# Reading a nanobody interface on a Leptospira MarR regulator

How does a binder hold a surface that offers backbone, greasy side chains and both signs of charge within a short distance? A polar group must find a partner to repay the water it sheds, and a side chain drawn to one charge may have to sit beside the opposite one. This is the problem posed by our target, a MarR family transcriptional regulator from Leptospira.

Target sequence: MKRKAKKGDALLELLKVFLENPGLSFSRRVLQKRIRKTVRTTNYNLNRLVKSGIIRREGSILYTLSERYYLKFVHNGGKRI

Starting nanobody: QVQLVESGGGLVQAGGSLRLSCGASGTSFSFSVMGWYRQASGKQRELVASIYRYGRTDYADSVKGRFTISRDNAKNTVYLQMNSLKPEDTAVYYCKARGADVDNPYDYWGQGTQVTVSS

Numbering runs sequentially along each chain, not by an antibody scheme. All structures and outcomes here are computed, not measured.

The target presents a loop from P22 to S27, strands carrying R56, E58, L62 and T64, and helices bearing V30 and E67. The nanobody meets it with its three binding loops, CDR1, CDR2 and CDR3, and with framework residue N73. Each round mutates the baseline, the best nanobody so far.

## Round 1

Suppose we swap in S30P and S32T in CDR1, and R53S in CDR2. Is that an upgrade?

Result: No, a large predicted downgrade, so the baseline stays.

Originally, binder S30 hydrogen-bonds to target E58, while binder R53 forms a salt bridge with that glutamate and hydrogen-bonds to target G23, S25 and T64. The variant has no reliable pose. Serine lacks arginine's reach and charge, a plausible cause, though three changes share the blame.

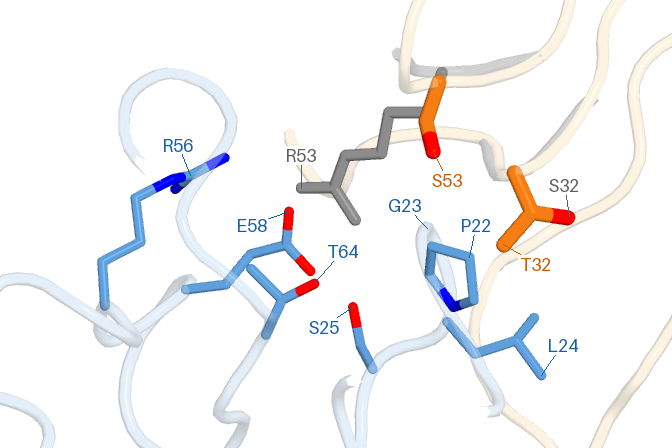
R53S and S32T overlaid on the earlier pose near target G23, S25 and E58, with old side chains gray, new ones orange and target residues blue. Throughout, dashed lines are the polar contacts of just the one model drawn; the text counts only contacts that most of the models share.

## Round 2

Are F29N in CDR1, R53Y in CDR2 and D103E in CDR3 likely to hurt the interaction?

Result: No, they are predicted to help greatly, and all three enter the baseline.

The pose shifts. Binder N29 rests against target E58, where phenylalanine had no steady contact. Binder Y53 gives up the salt bridge but hydrogen-bonds to target R56 and E67. Binder E103, longer than aspartate, reaches target S27, pairs with target R29 and packs against target V30. Any of these could contribute.

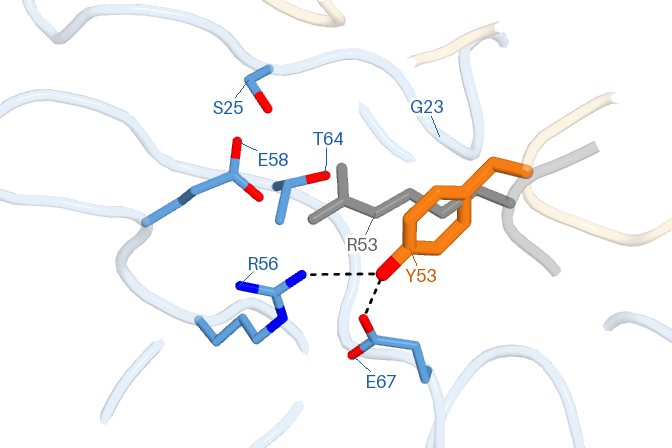
R53Y among target G23, R56, E58 and E67.

## Round 3

Is S32Y in CDR1, with R56K in CDR2, harmful or helpful?

Result: Very harmful, by prediction, and neither is kept.

Binder S32 only grazes target G23 and L24, and binder R56 only grazes target I81. The variant finds no dependable pose, which such faint contacts do not explain.

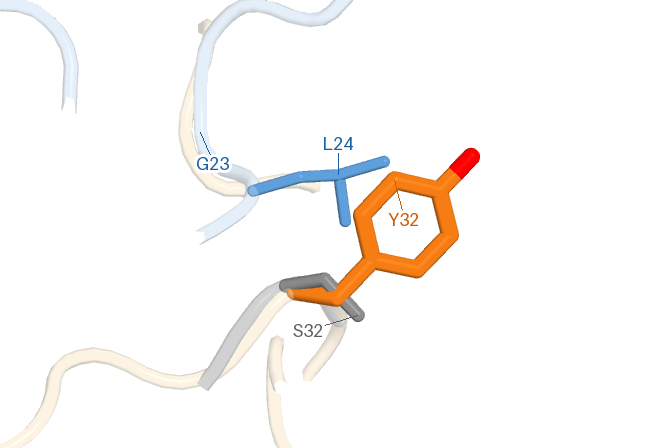
S32Y overlaid on the earlier pose beside target G23 and L24.

## Round 4

Would N29H in CDR1, with Y53E and R56S in CDR2, be an upgrade?

Result: No, a steep predicted downgrade, and we keep the baseline.

Binder N29 lies against target E58, and binder Y53 against target G23 and E67. Afterward, the nanobody cannot be placed with confidence. Glutamate at 53 would bring negative charge near target E58 and E67, so repulsion is a reasonable suspect.

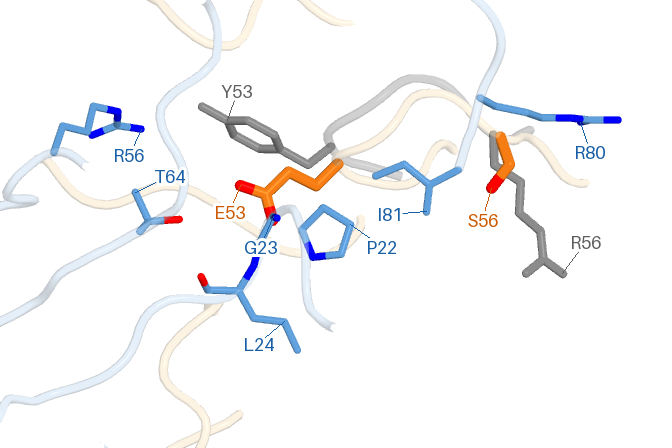
Y53E and R56S overlaid on the earlier pose near target G23, R56 and I81.

## Round 5

Should we expect S30G and S32Y in CDR1, with Y53R in CDR2, to hurt?

Result: No, they should help predicted binding, and this becomes the baseline.

Binder G30 loses serine's side-chain bond to target E58 but keeps the backbone one. Binder Y32 lays its ring on target G23 and L24. The restored R53 bonds to target G23, S25 and T64 and forms salt bridges with target E58 and E67. These gains appear to outweigh the nearby positive charge of target R56 and the lost contacts from binder N29 to target E58 and binder E103 to target S27. Notice that S32Y was also in round 3, so its companions matter.

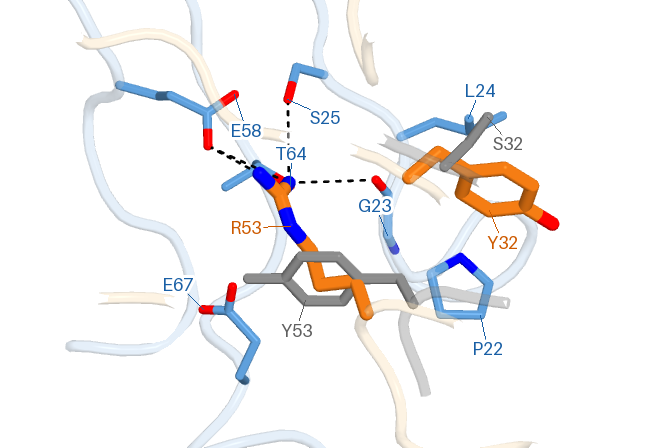
Y53R and S32Y with target G23, L24, S25, E58 and E67.

## Round 6

Is Y32Q in CDR1, with A100G and D101V in CDR3, helpful or harmful?

Result: Strongly harmful in the prediction, so all are dropped.

Binder Y32 covers target G23 and L24, binder A100 pairs backbone to backbone with target S25, and binder D101 touches target L62. No trustworthy pose remains. Glutamine removes the flat ring, and glycine may loosen the backbone pairing.

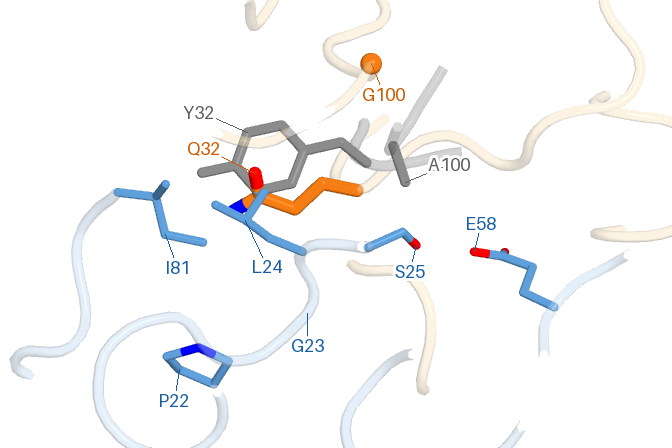
Y32Q and A100G near target G23, L24 and S25.

## Round 7

Suppose we try N29A and Y32W in CDR1, and R53F in CDR2. An upgrade?

Result: No, a major predicted downgrade, leaving the baseline unchanged.

The pose becomes uncertain. In the baseline, binder N29 sits against target L62 and binder Y32 against the target loop, where tryptophan may be too bulky. Phenylalanine at 53 can make neither arginine's polar contacts nor the hydrogen bonds tyrosine made there.

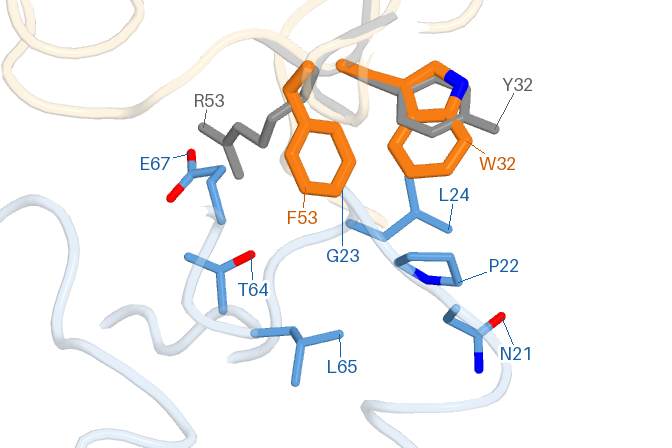
R53F and Y32W overlaid on the earlier pose near target G23, L24, T64 and E67.

## Round 8

Is R53K in CDR2, with D101E and E103D in CDR3, likely to hurt?

Result: Yes, badly, according to the prediction, and none is retained.

Each mutation preserves charge. Yet binder K53, while still pairing with target E58, loses the links to target S25, T64, E67 and the G23 backbone. Lysine's single amino group probably cannot replace arginine's broad, flat array of donors. Binder G30 also loses target E58. Binder E101 still touches target L62, and D103 trades target R29 for S27.

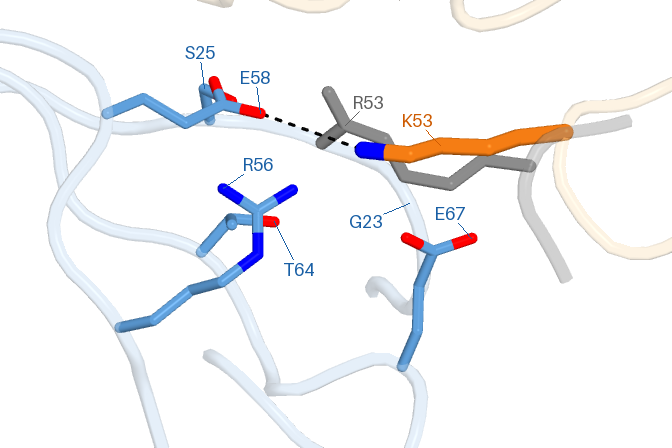
R53K among target G23, S25, E58, T64 and E67.

## Round 9

Are N29T and G30R in CDR1, with Y54H in CDR2, harmful or helpful?

Result: Very harmful, as modelled, so the baseline holds.

Beforehand, binder N29 touches target L62, binder G30 bonds to target E58, and binder Y54 packs against target P22 and Y70. No convincing pose survives. Arginine might seem a natural partner for E58, but it may not fit where the backbone approaches so closely.

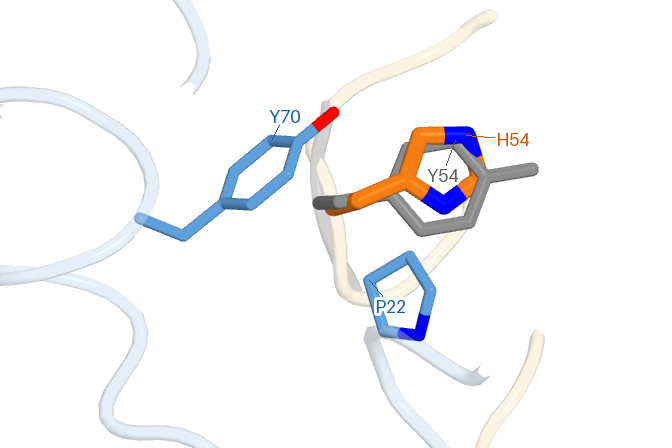
Y54H overlaid on the earlier pose beside target P22 and Y70.

## Round 10

Would Y32F in CDR1 and E103I in CDR3 make an upgrade?

Result: No, a large predicted downgrade, and both are discarded.

Binder F32 still covers target G23 and L24, and binder I103 still meets target V30. The visible loss is the salt bridge to target R29. Position 103 may prefer an acid near that arginine, although tyrosine's missing hydroxyl could matter too.

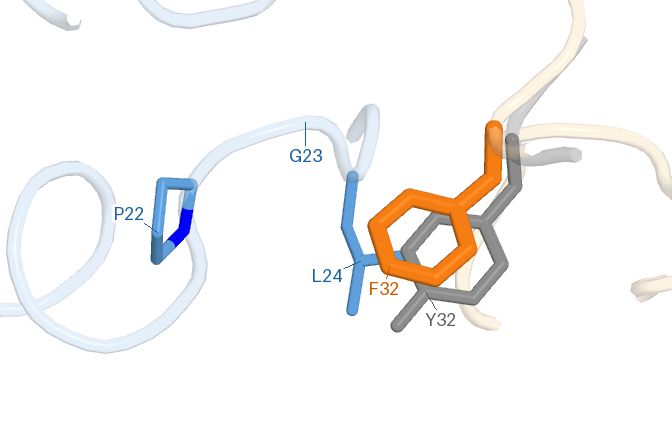
Y32F against target P22, G23 and L24.

## Round 11

Is R53K in CDR2, with V102A in CDR3, likely to weaken the interaction?

Result: Yes, it is predicted to weaken it severely, and the baseline stays.

Binder A102 keeps valine's contacts, packing on target L24 and F26 and pairing with the S25 backbone, albeit with less bulk. Binder K53 sheds the same bonds as in round 8, and binder G30 again loses target E58. Suspicion falls mainly on lysine.

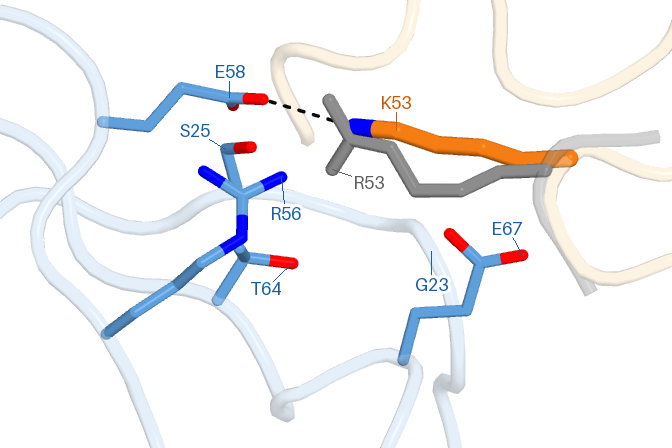
R53K with target G23, S25, R56 and E58.

## Round 12

Is Y54H in CDR2, with D101A in CDR3, harmful or helpful?

Result: Helpful, by prediction, and both join the baseline.

Binder H54 keeps a ring against target P22 and Y70. Binder A101 still touches target L62, perhaps more comfortably, since a leucine offers nothing to aspartate's charge. Binder N73 gains packing on target E67, while binder R53 loses its bond to target T64. Histidine is acceptable here, which turns suspicion in round 9 toward the CDR1 mutations.

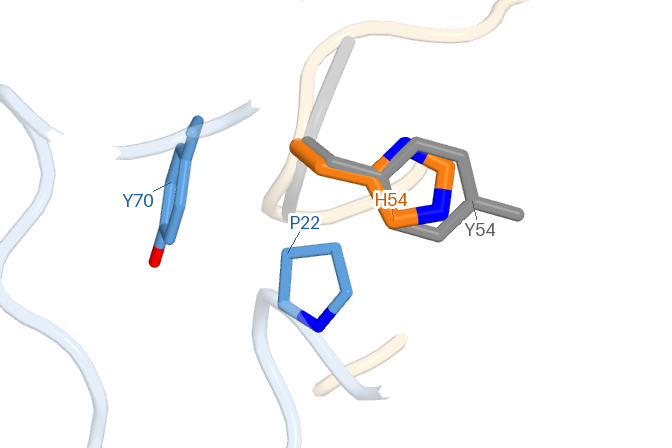
Y54H against target P22 and Y70.

## Round 13

Suppose we introduce R56K in CDR2 and E103D in CDR3. Is that an upgrade?

Result: No, more of a wash in predicted binding, so we keep the baseline.

Neither residue at binder position 56 holds a steady target contact. Binder D103 loses glutamate's hydrogen bond to target S27 but stays against target V30. That bond seems dispensable when the acid remains.

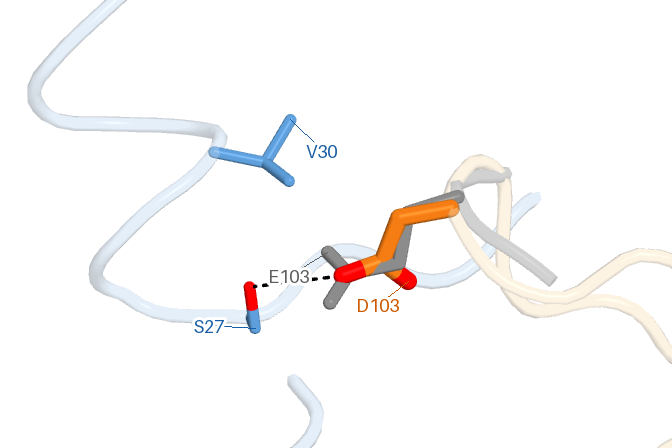
E103D beside target S27 and V30.

## Round 14

Are R53Y in CDR2 and A100P in CDR3 likely to hurt?

Result: Yes, the predicted damage is large, and neither is kept.

There is no reliable pose. Tyrosine removes binder R53's salt bridge with target E58, but it served in round 2. Proline has no backbone NH and restricts the chain, so it may disrupt binder A100's pairing with target S25.

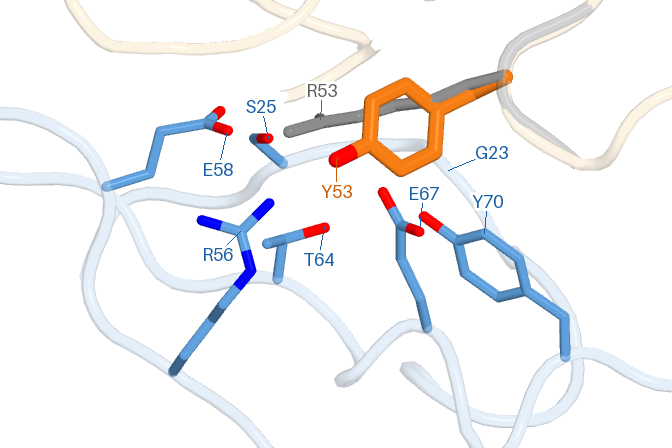
R53Y overlaid on the earlier pose near target G23, S25 and E58.

## Round 15

Is G30H in CDR1, with A101S in CDR3, helpful or harmful?

Result: Very harmful in the model, so the baseline stands.

Binder H30 leans on target E58 but loses the backbone hydrogen bond. The more polar S101 only brushes target S25 and L62, and binder N73 lets go of target E67. Added bulk at 30 may push the nanobody out of register.

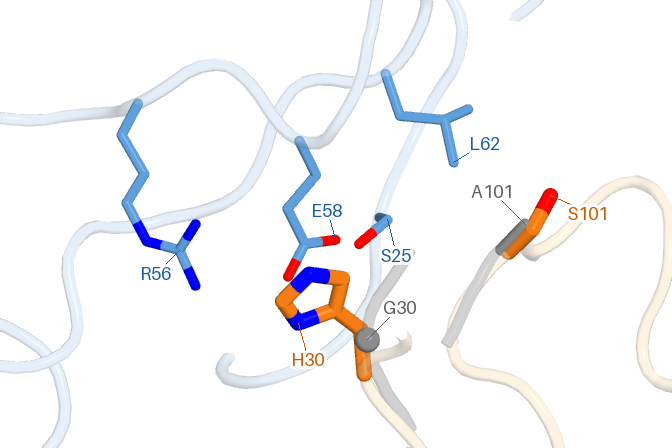
G30H and A101S near target S25, E58 and L62.

## Round 16

Would S28H and N29R, both in CDR1, be an upgrade?

Result: No, a predicted downgrade, though a milder one, and both are dropped.

Before and after, these binder positions merely skim the target around E58, and the new arginine forms no salt bridge. Binder N73 loses its packing on target E67, but the contacts explain little else.

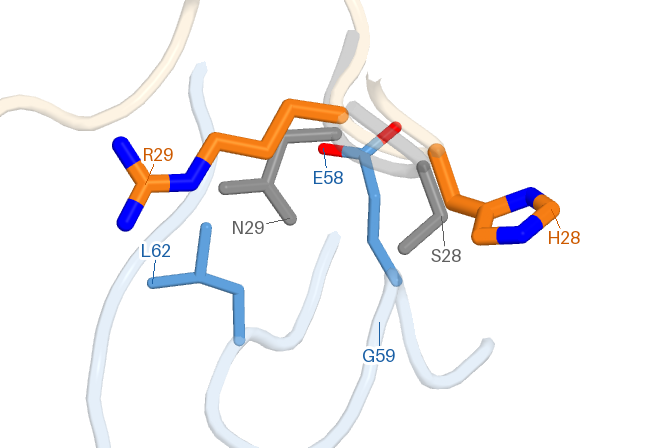
N29R and S28H near target E58, G59 and L62.

## Round 17

Is S28D in CDR1, with R56K in CDR2 and E103D in CDR3, likely to hurt?

Result: No, the predicted interaction stays about the same, and so does the baseline.

This is round 13 plus S28D. Binder K56 again has no steady partner, and binder D103 keeps target V30 while losing S27. Like serine, binder D28 hardly touches target E58 and G59, so its charge appears to matter little.

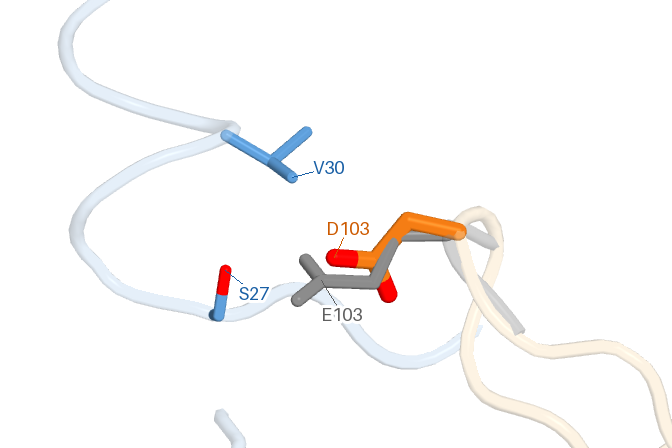
E103D next to target S27 and V30.

## Round 18

On the present baseline, is R53K in CDR2 with V102A in CDR3 harmful or helpful?

Result: Predicted to be very harmful, and not carried forward.

Binder A102 retains its contacts, and binder K53 keeps target E58 but loses the hydrogen bonds to target G23 and S25. The pose moves, separating binder N73 from target E67 and binder A101 from target L62. Charge alone seems insufficient at 53.

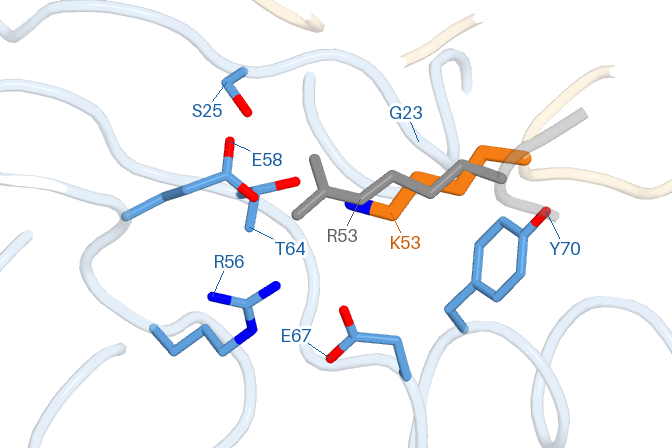
R53K among target G23, S25, E58 and E67.

## Round 19

Suppose we swap in G30D in CDR1 and R53K in CDR2. Is that an upgrade?

Result: No, a large predicted downgrade, and the baseline remains.

The pose shifts, and neither new residue holds a steady target contact. Both previously bonded to target E58. Aspartate at 30 probably repels that glutamate, compounding the loss of arginine.

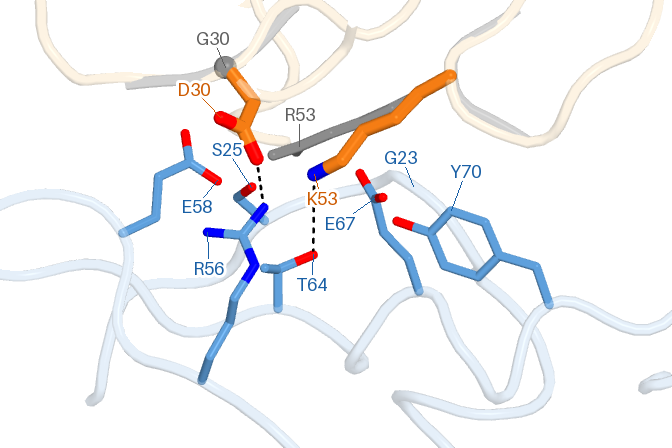
R53K and G30D near target G23, S25 and E58.

## What does this target want?

The best design emerges from round 12, carrying F29N, S30G, S32Y, Y54H, D101A and D103E. Its modelled interface is confident, and its predicted binding is far better than the starting nanobody's.

Final nanobody: QVQLVESGGGLVQAGGSLRLSCGASGTSNGFYVMGWYRQASGKQRELVASIYRHGRTDYADSVKGRFTISRDNAKNTVYLQMNSLKPEDTAVYYCKARGAAVENPYDYWGQGTQVTVSS

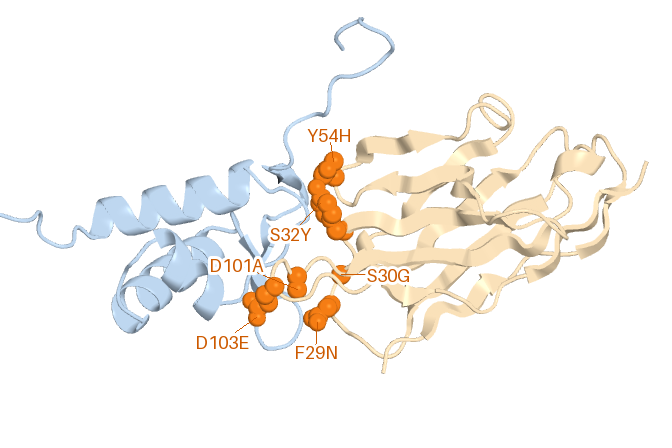
The final complex, with the target pale blue, the binder pale orange and side chains that differ from the start as orange spheres.

Because mutations always came in groups, preferences at single positions are inferences. The predictions favor arginine at binder position 53, hydrogen-bonding to target G23 and S25 while pairing with target E58. Tyrosine works in one setting, but every lysine variant fares far worse.

Around that center, they favor a small residue at binder 30, its backbone bonded to target E58, tyrosine at 32 over target G23 and L24, and a ring at 54 against target P22 and Y70. Binder N73 adds a hydrogen bond to target E67.

In CDR3, they favor A100 and V102 pairing with the target's S25 backbone, with the valine also covering target L24 and F26. Alanine suits 101 beside target L62, and either acid suits 103 beside target V30. Binder positions 28 and 56 tolerate some change.

The predictions argue against bulk or charge at 30, glycine or proline at 100, a greasy residue at 103, and anything at 53 that cannot bridge the target's polar groups.